The binder covered a largely helical surface of an archaeal CRISPR-associated protein. One part of this surface presented three tryptophans and two arginines, while another combined prolines, a methionine and a phenylalanine with further arginines. The binder was a 63-residue minibinder with three helices. Nothing was tested at the bench: all structures and effects on binding were computational predictions.

Target sequence: MASKVYFTVTGISKWAVINGLWAAIRHKDFLPDKVVIIVTSGHENDAGEIMGWMDTLLKSRGKEAEISKVNLQEDNFAAVGKKISRLIEEEKSSGNEVALDITPGRKAIVSSAILAAREKEADHVFYLYIENLRNAARPYPMIPFHLQHFVDLQKEVWS

Starting binder: MEDFSQEIKELKLILIDYLEKYLGRDLSEDESDKEFKKLLKEEKKKNDDKNEEYSVVDYYLRQ

The two are predicted to dock like this:
């Protein structure tokens, strides 16, 4: 029985992290059974609130999800990439459907995560592109429709 | 018109929970509705690009 696993990364905005999940649900009906938040340096204090928000969001859709975090020291980007690769590989080896969300996160971390997701054949790589930076830090339901663009890079661009 | 009621419900749950924790008490359903709409209108005002912005919240406030 395949589970849906959703990986995301902390960044500057807590809203950007949950907005990626909100958009994946809205546009792809991707309701994960498991959420893994990669928490990088400087964002440890945000993780609890983001986990609570994601739990609320998924429960409102009738989904009981396992929500966990992985704390990583980001001064070694290669180590972050290796950890993400191993986590994706474990889920894929279990027969699970894996999505990586690159909506949040610093360029170096996101780049490492993308390479890991492609190498380990993640099923989806989700990206919510917001044209206006001010809107990128707002809750998803407040972002004007014409300023947001959602894509699955793995399914729609790289394949 | 698409049904965005679920996203509004989700946003309300998140924002009202934060407000209740700040106030140190639970809000009634009527209080929650009033405070939620107030928060949305204040946010729309701060980011006012009036006649060209349409979001889920904009559709909700037009009800």
């Amino acid at each position: 029985m395949a589970s849906k696993v959703y990986f995301t990364v902390t960044g500057i905005s807590k809203w950007a992290v949950i907005n990626g999940l909100w958009a994946a649900i809205r546009h792809k009906d991707f309701l994960p059974d498991k959420v893994v938040i990669i928490v990088t340096s400087g964002h440890e204090n945000d993780a609890g609130e983001i986990m609570g928000w994601m739990d609320t969001l998924l429960k409102s859709r009738g989904k009981e999800a396992e929500i966990s975090k992985v704390n990583l020291q980001e001064d070694n980007f290669a180590a972050v990439g290796k950890k993400i690769s191993r986590l994706i590989e474990e889920e894929k080896s279990s027969g699970n459907e894996v999505a990586l969300d690159i909506t949040p996160g610093r360029k170096a971390i996101v780049s490492s995560a993308i390479l890991a997701a492609r190498e380990k054949e993640a099923d989806h790589v989700f990206y919510l592109y917001i044209e206006n930076l001010r809107n990128a830090a707002r809750p998803y339901p407040m972002i004007p429709f014409h300023l947001q663009h959602f894509v699955d890079l793995q399914k729609e661009v790289w394949s | 018109m698409e049904d965005f009621s679920q996203e509004i419900k989700e946003l309300k749950l998140i924002l009202i929970d934060y407000l209740e924790k700040y106030l140190g008490r639970d809000l009634s359903e009527d209080e929650s509705d009033k405070e939620f709409k107030k928060l949305l209108k204040e946010e729309k005002k701060k980011n006012d690009d009036k006649n060209e912005e349409y979001s889920v919240v904009d559709y909700y406030l037009r009800q």

At the start, the binder's first helix lay against target Trp15, Trp22 and Trp53 and formed salt bridges with target Arg26 and Arg61. Its second helix reached target Arg138, and its third helix and the preceding loop ran along the target from Pro141 to Phe145. Each variant was compared with the working design, the best sequence up to that point. Below, residues belong to the binder unless assigned to the target.

## Variant 1

L13P+V57A ranked lower than the starting design. Val57 had packed against target Pro141 and Met142 and made a backbone hydrogen bond to the former, whereas Ala57 held no lasting contact. Pro13 still touched target Thr56, but proline tends to disrupt helices, so either swap could have contributed.

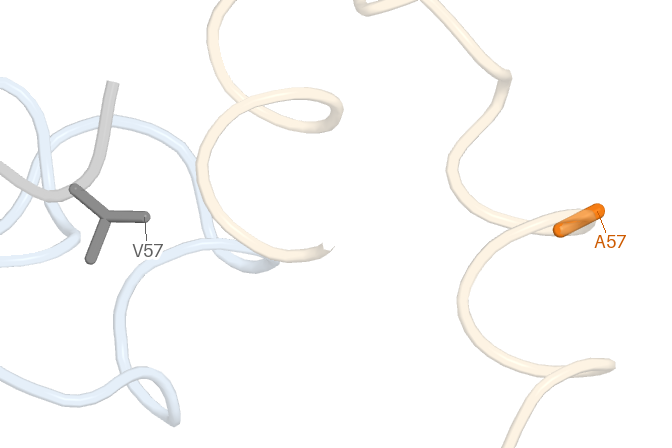
V57A is shown with the old binder laid onto the new pose, the old side chain gray and the new one orange; target residues, blue in other close-ups, are too distant to be drawn. These views use one predicted model apiece and draw its polar contacts as dashes; the text follows the consensus of the predictions, so the two can differ.

## Variant 2

Predicted affinity decreased sharply with E7A+I14V, and the binder could not be placed reliably. Glu7 had bridged target Arg26 and Arg61, and Ile14 had rested on target Trp15 and Trp53. Removing the charge while shortening a hydrophobic side chain probably loosened the first helix.

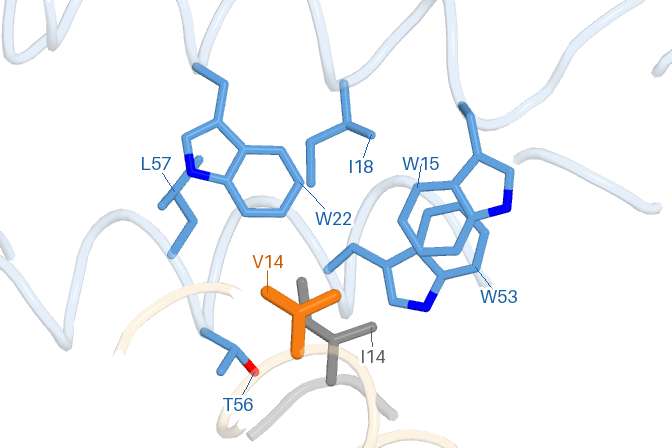
I14V is shown among target Trp15, Ile18, Trp22, Trp53, Thr56 and Leu57.

## Variant 3

D17Y+E43Y+N47Y was inferior by the score. Tyr43 lay against target Arg138, Pro139 and Met142 but gave up the salt bridge from Glu43 to that arginine. Tyr47 touched the same arginine, as Asn47 had, and position 17 remained unengaged. The added packing may not have repaid the lost charge pair.

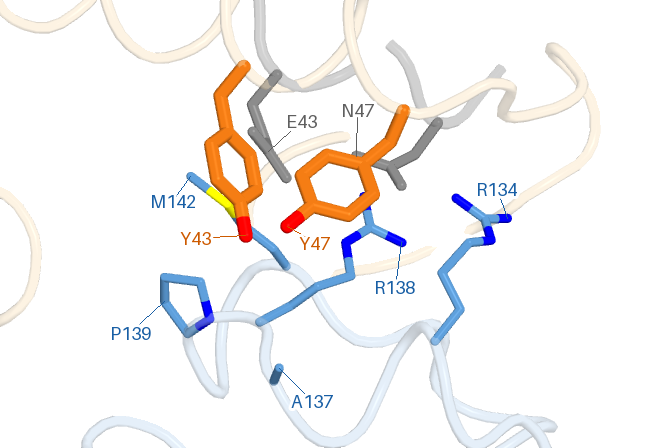
E43Y+N47Y is shown near target Arg134, Arg138, Pro139 and Met142.

## Variant 4

L40Y+K46D+Y59L was predicted to be damaging. Leu59 lost the contact between Tyr59 and target Phe145, and neither Tyr40 nor Asp46 settled against the target. The binder also shifted, and Gln6 lost its hydrogen bonds to target Ser60, so the cost may have extended beyond the missing aromatic pair.

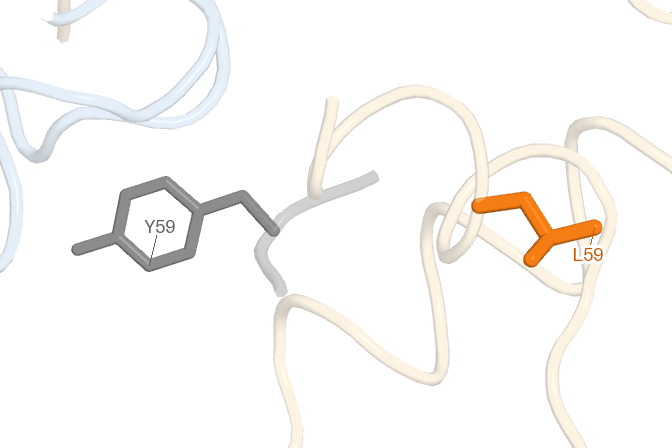
Y59L is shown with the old binder laid onto the new pose and no target residue near enough to draw.

## Variant 5

With E7D+E52A+E53R, predicted affinity decreased. Asp7 kept both salt bridges and added a hydrogen bond to target Trp22, while position 52 stayed marginal. Arg53 lost the packing of Glu53 against target Pro144. That loss, or a less negative binder facing an arginine-rich site, could explain the result.

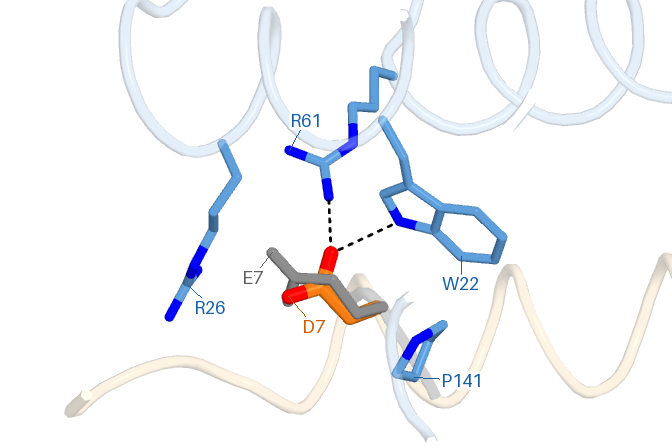
E7D is shown with target Trp22, Arg26, Arg61 and Pro141.

## Variant 6

Q6D+Y54F ranked lower. Gln6 had hydrogen-bonded to target Ser60 and leaned on target Arg61, which the shorter Asp6 only grazed. Phe54 lost the backbone hydrogen bond from Tyr54 to target Phe145. Since that bond did not involve the tyrosine hydroxyl, the loop had probably moved.

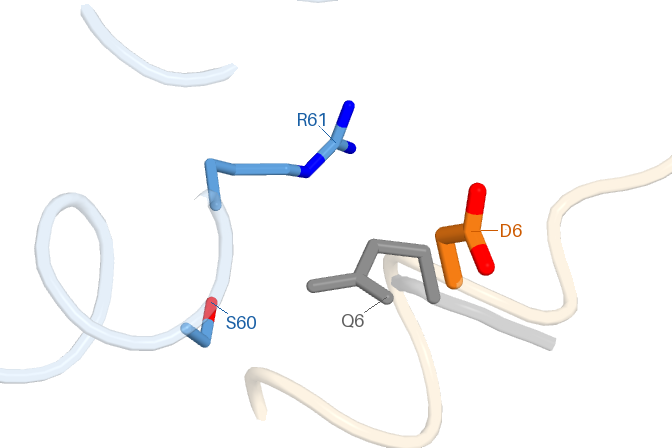
Q6D is shown beside target Ser60 and Arg61.

## Variant 7

E10A+S55D+Y59R was predicted to be severely damaging, and no dependable complex emerged. Glu10 had hydrogen-bonded to target Trp22 and Ser60 and paired with target Arg61. Ser55 had bonded to the backbone of target Pro141, and Tyr59 had met target Phe145. Alanine has no polar side chain and aspartate lacks serine's donor hydroxyl, so both parts of the interface probably suffered.

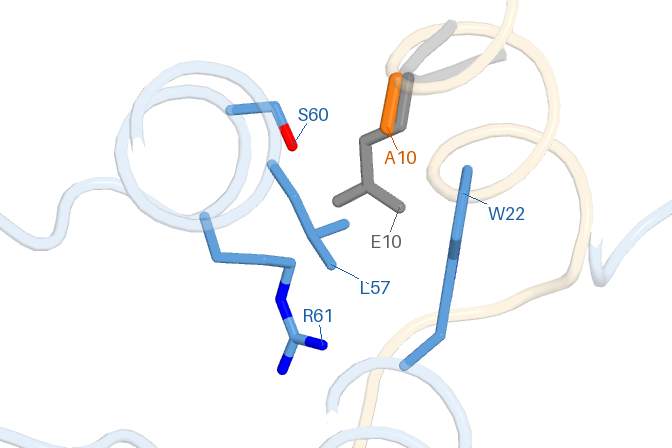
E10A is shown with target Trp22, Leu57, Ser60 and Arg61.

## Variant 8

By the score, E7D+I14V+L15F was far inferior. Asp7 retained its salt bridges and Val14 touched all three target tryptophans, but Phe15 lost the contact between Leu15 and target Trp15. Lys46 also approached the like-charged target Arg138. These changes did not clearly account for so large a drop.

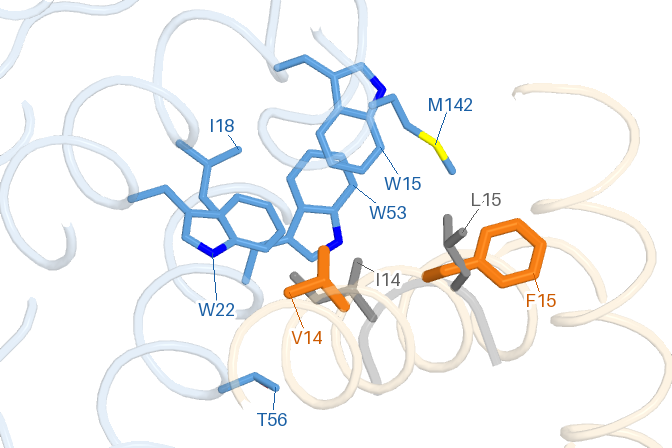
I14V+L15F is shown near target Trp15, Ile18, Trp22 and Trp53.

## Variant 9

L11E+Y59F ranked far lower and left the binding mode uncertain. Leu11 had sat among target Trp22, Pro139, Pro141 and Met142, linking the two parts of the site. Burying a carboxylate there would cost it its hydration, which made L11E the likelier cause, although it was not tried alone.

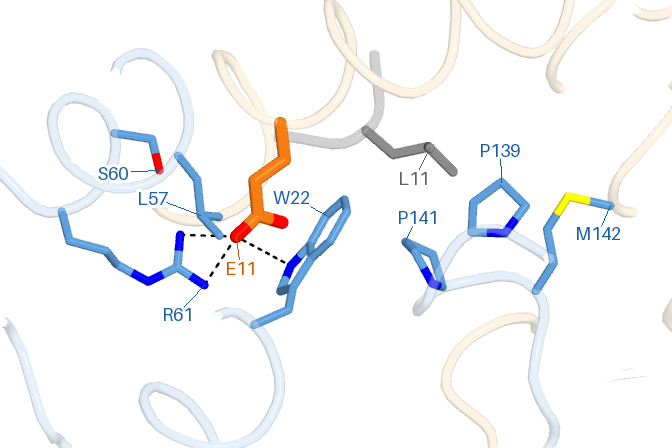
L11E is shown among target Trp22, Pro139, Pro141 and Met142.

## Variant 10

E43L+Y59F decreased predicted affinity. Leu43 stayed against target Met142 but could not replace the salt bridge to target Arg138. Phe59 failed to hold target Phe145 despite keeping an aromatic ring, and Ser55 lost its hydrogen bond to target Pro141. Any of these losses may have mattered.

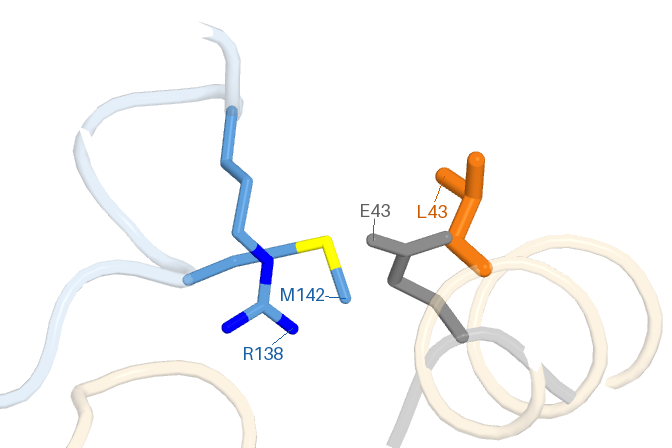
E43L is shown beside target Arg138 and Met142.

## Variant 11

E10S+N47Y ranked higher and replaced the starting sequence as the working design. Ser10 still touched target Trp22 and bonded to target Ser60, while a hydrogen bond to target Arg61 replaced the salt bridge. Tyr47 extended the packing of Asn47 from target Arg138 to target Arg134 as well. Glu7 gained a hydrogen bond to target Trp22, though Gln6 lost its bonds to target Ser60.

Aromatic rings pack well against arginine, which may have helped. However, N47Y had also appeared in the lower-ranked variant 3, so any benefit seemed to depend on the accompanying swaps.

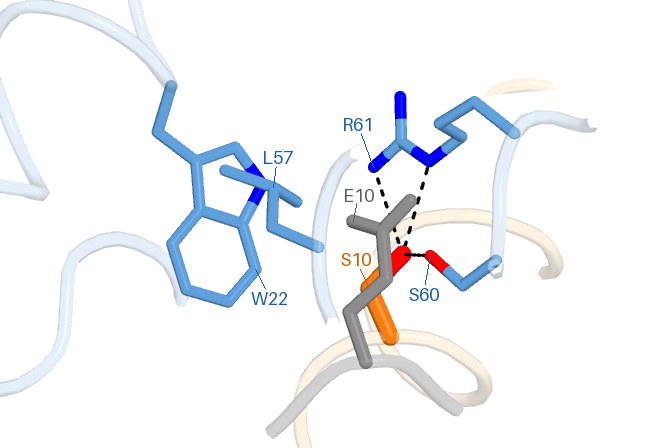
E10S is shown with target Trp22, Leu57, Ser60 and Arg61.

## Variant 12

Against the new working design, Y54H+V57W was far inferior by the score. His54 touched target His146 and Trp57 touched target Met142, but the backbone hydrogen bonds from these positions to target Phe145 and Pro141 disappeared, as did the bond from Ser55. The bulky indole may have held the two main chains apart.

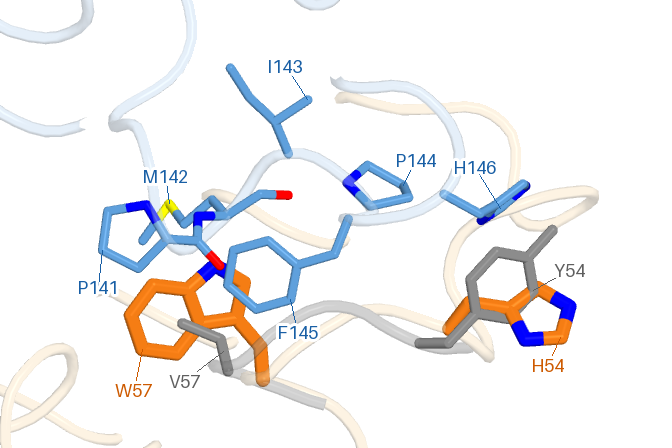
Y54H+V57W is shown along the target from Pro141 to His146.

## Variant 13

Predicted affinity decreased with F4W+S10Q+V57F. Trp4 spread beyond target Phe145 onto target Arg26, Tyr140 and Pro141. However, Gln10 traded the hydrogen bonds to target Ser60 and Arg61 for one to target Trp22, and Phe57 lost the backbone bond to target Pro141. Broader packing apparently did not compensate.

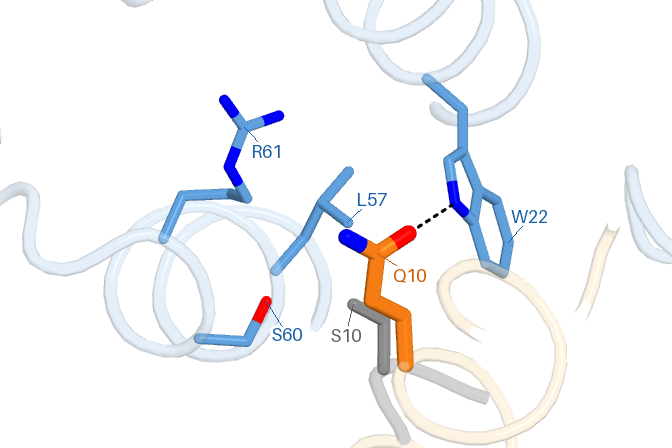
S10Q is shown with target Trp22, Leu57, Ser60 and Arg61.

## Variant 14

E7R+L13K+Y47M was predicted to be highly damaging, with no trustworthy placement of the binder. Glu7 had paired with target Arg61, so an arginine here probably turned attraction into repulsion. The other swaps replaced Leu13, which had touched target Ser60, and the ring that had lain against target Arg134 and Arg138.

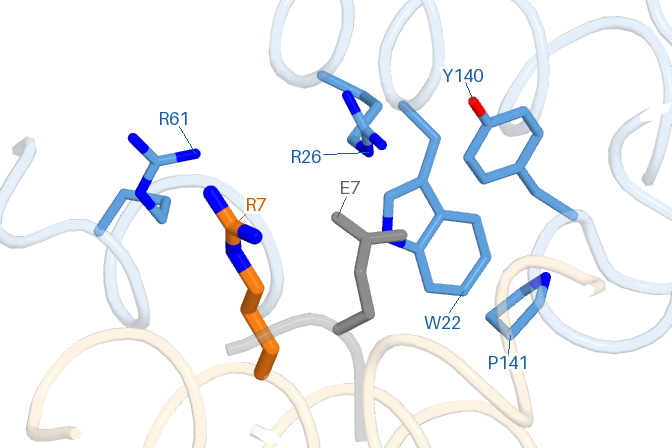
E7R is shown near target Trp22, Arg26 and Arg61.

## Variant 15

D17Y+E53I ranked below the working design. Asp17 had brushed target Thr56, whereas Tyr17 found no stable partner. Ile53 reached target His146, where Glu53 had made no persistent contact in the working design. The contacts offered no clear explanation.

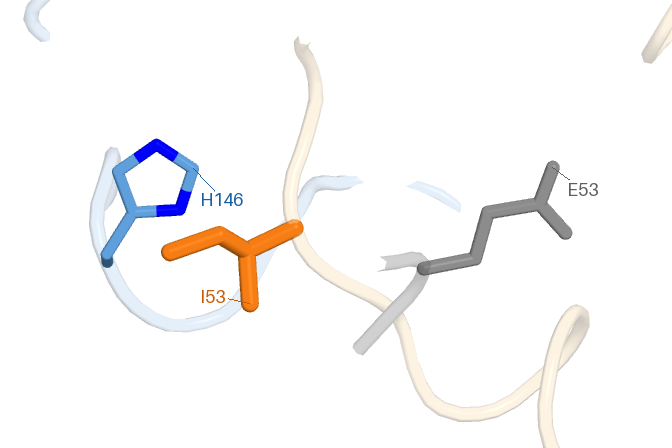
E53I is shown beside target His146.

## Variant 16

E7G+V56A+Y59R greatly decreased predicted affinity. Gly7 lost the hydrogen bond to target Trp22 and the salt bridge to target Arg61, and Ser10 also let go of that arginine. Ala56 preserved the contacts of Val56, but Arg59 left target Phe145. Glycine may additionally have destabilized the first helix.

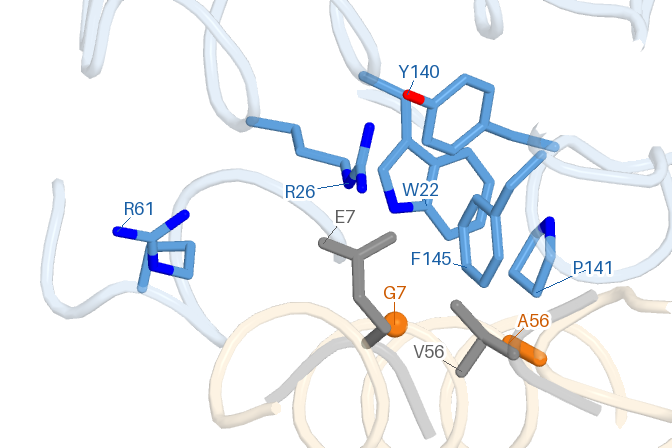
E7G+V56A is shown with target Trp22, Arg26, Arg61, Pro141 and Phe145.

## Variant 17

Y18K+D26K+L40V was predicted to be advantageous and was carried forward. Val40 settled against target Met142, which Leu40 had only skimmed. Lys18, like Tyr18, made only glancing contact near target Glu49, though its charge may have suited that acid better. Position 26 remained unengaged. Elsewhere, Tyr47 gained a backbone hydrogen bond to target Arg134, Tyr54 packed against target Phe145, and Phe4 regained target Arg26. No single swap could be credited.

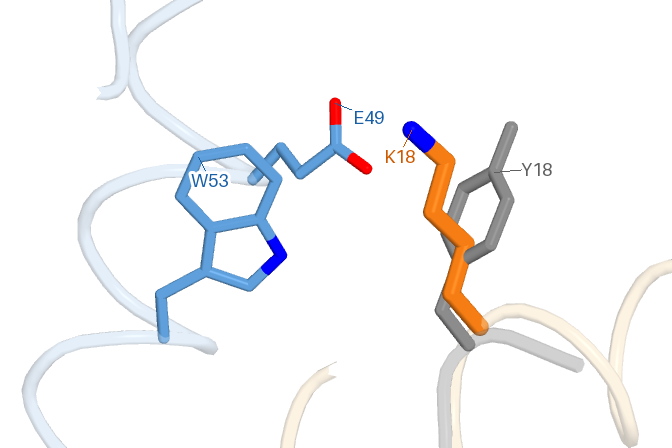
Y18K is shown near target Glu49 and Trp53.

## The resulting design and the target's preferences

The best design was variant 17, which carried E10S+Y18K+D26K+L40V+N47Y. It ranked far higher than the start, and its interface was predicted with confidence.

Final binder: MEDFSQEIKSLKLILIDKLEKYLGRKLSEDESDKEFKKLVKEEKKKYDDKNEEYSVVDYYLRQ

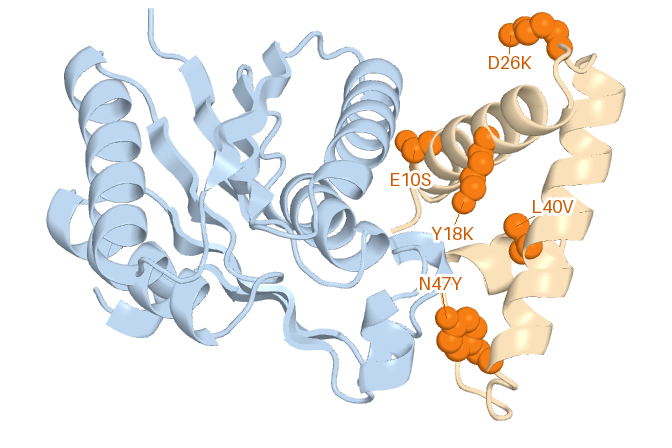
The final complex is shown with the target pale blue, the binder pale orange and the side chains that differ from the start as orange spheres.

Because swaps were always combined, preferences at single positions remained inferences. On the first helix, the predictions favored an acid at position 7, facing target Arg26 and Arg61, and a small hydrogen-bonding serine at position 10, beside target Ser60. Aliphatic Leu11, Ile14 and Leu15 covered the target's tryptophans. On the second helix, the favored combination placed a compact valine at position 40 against target Met142 and a tyrosine at position 47 against target Arg134 and Arg138.

Along the target from Pro141 to Phe145, the predictions favored close main-chain pairing through Tyr54, Val56 and Val57, supported by the small, polar Ser55 and by aromatic Phe4 and Tyr59 against target Phe145. They weighed against removing or reversing the charge at position 7, burying a charge at 11, placing proline at 13, shortening Ile14, and replacing Glu43 or Tyr59. At position 57, smaller and bulkier side chains alike lost the backbone hydrogen bond, leaving valine as the favored residue.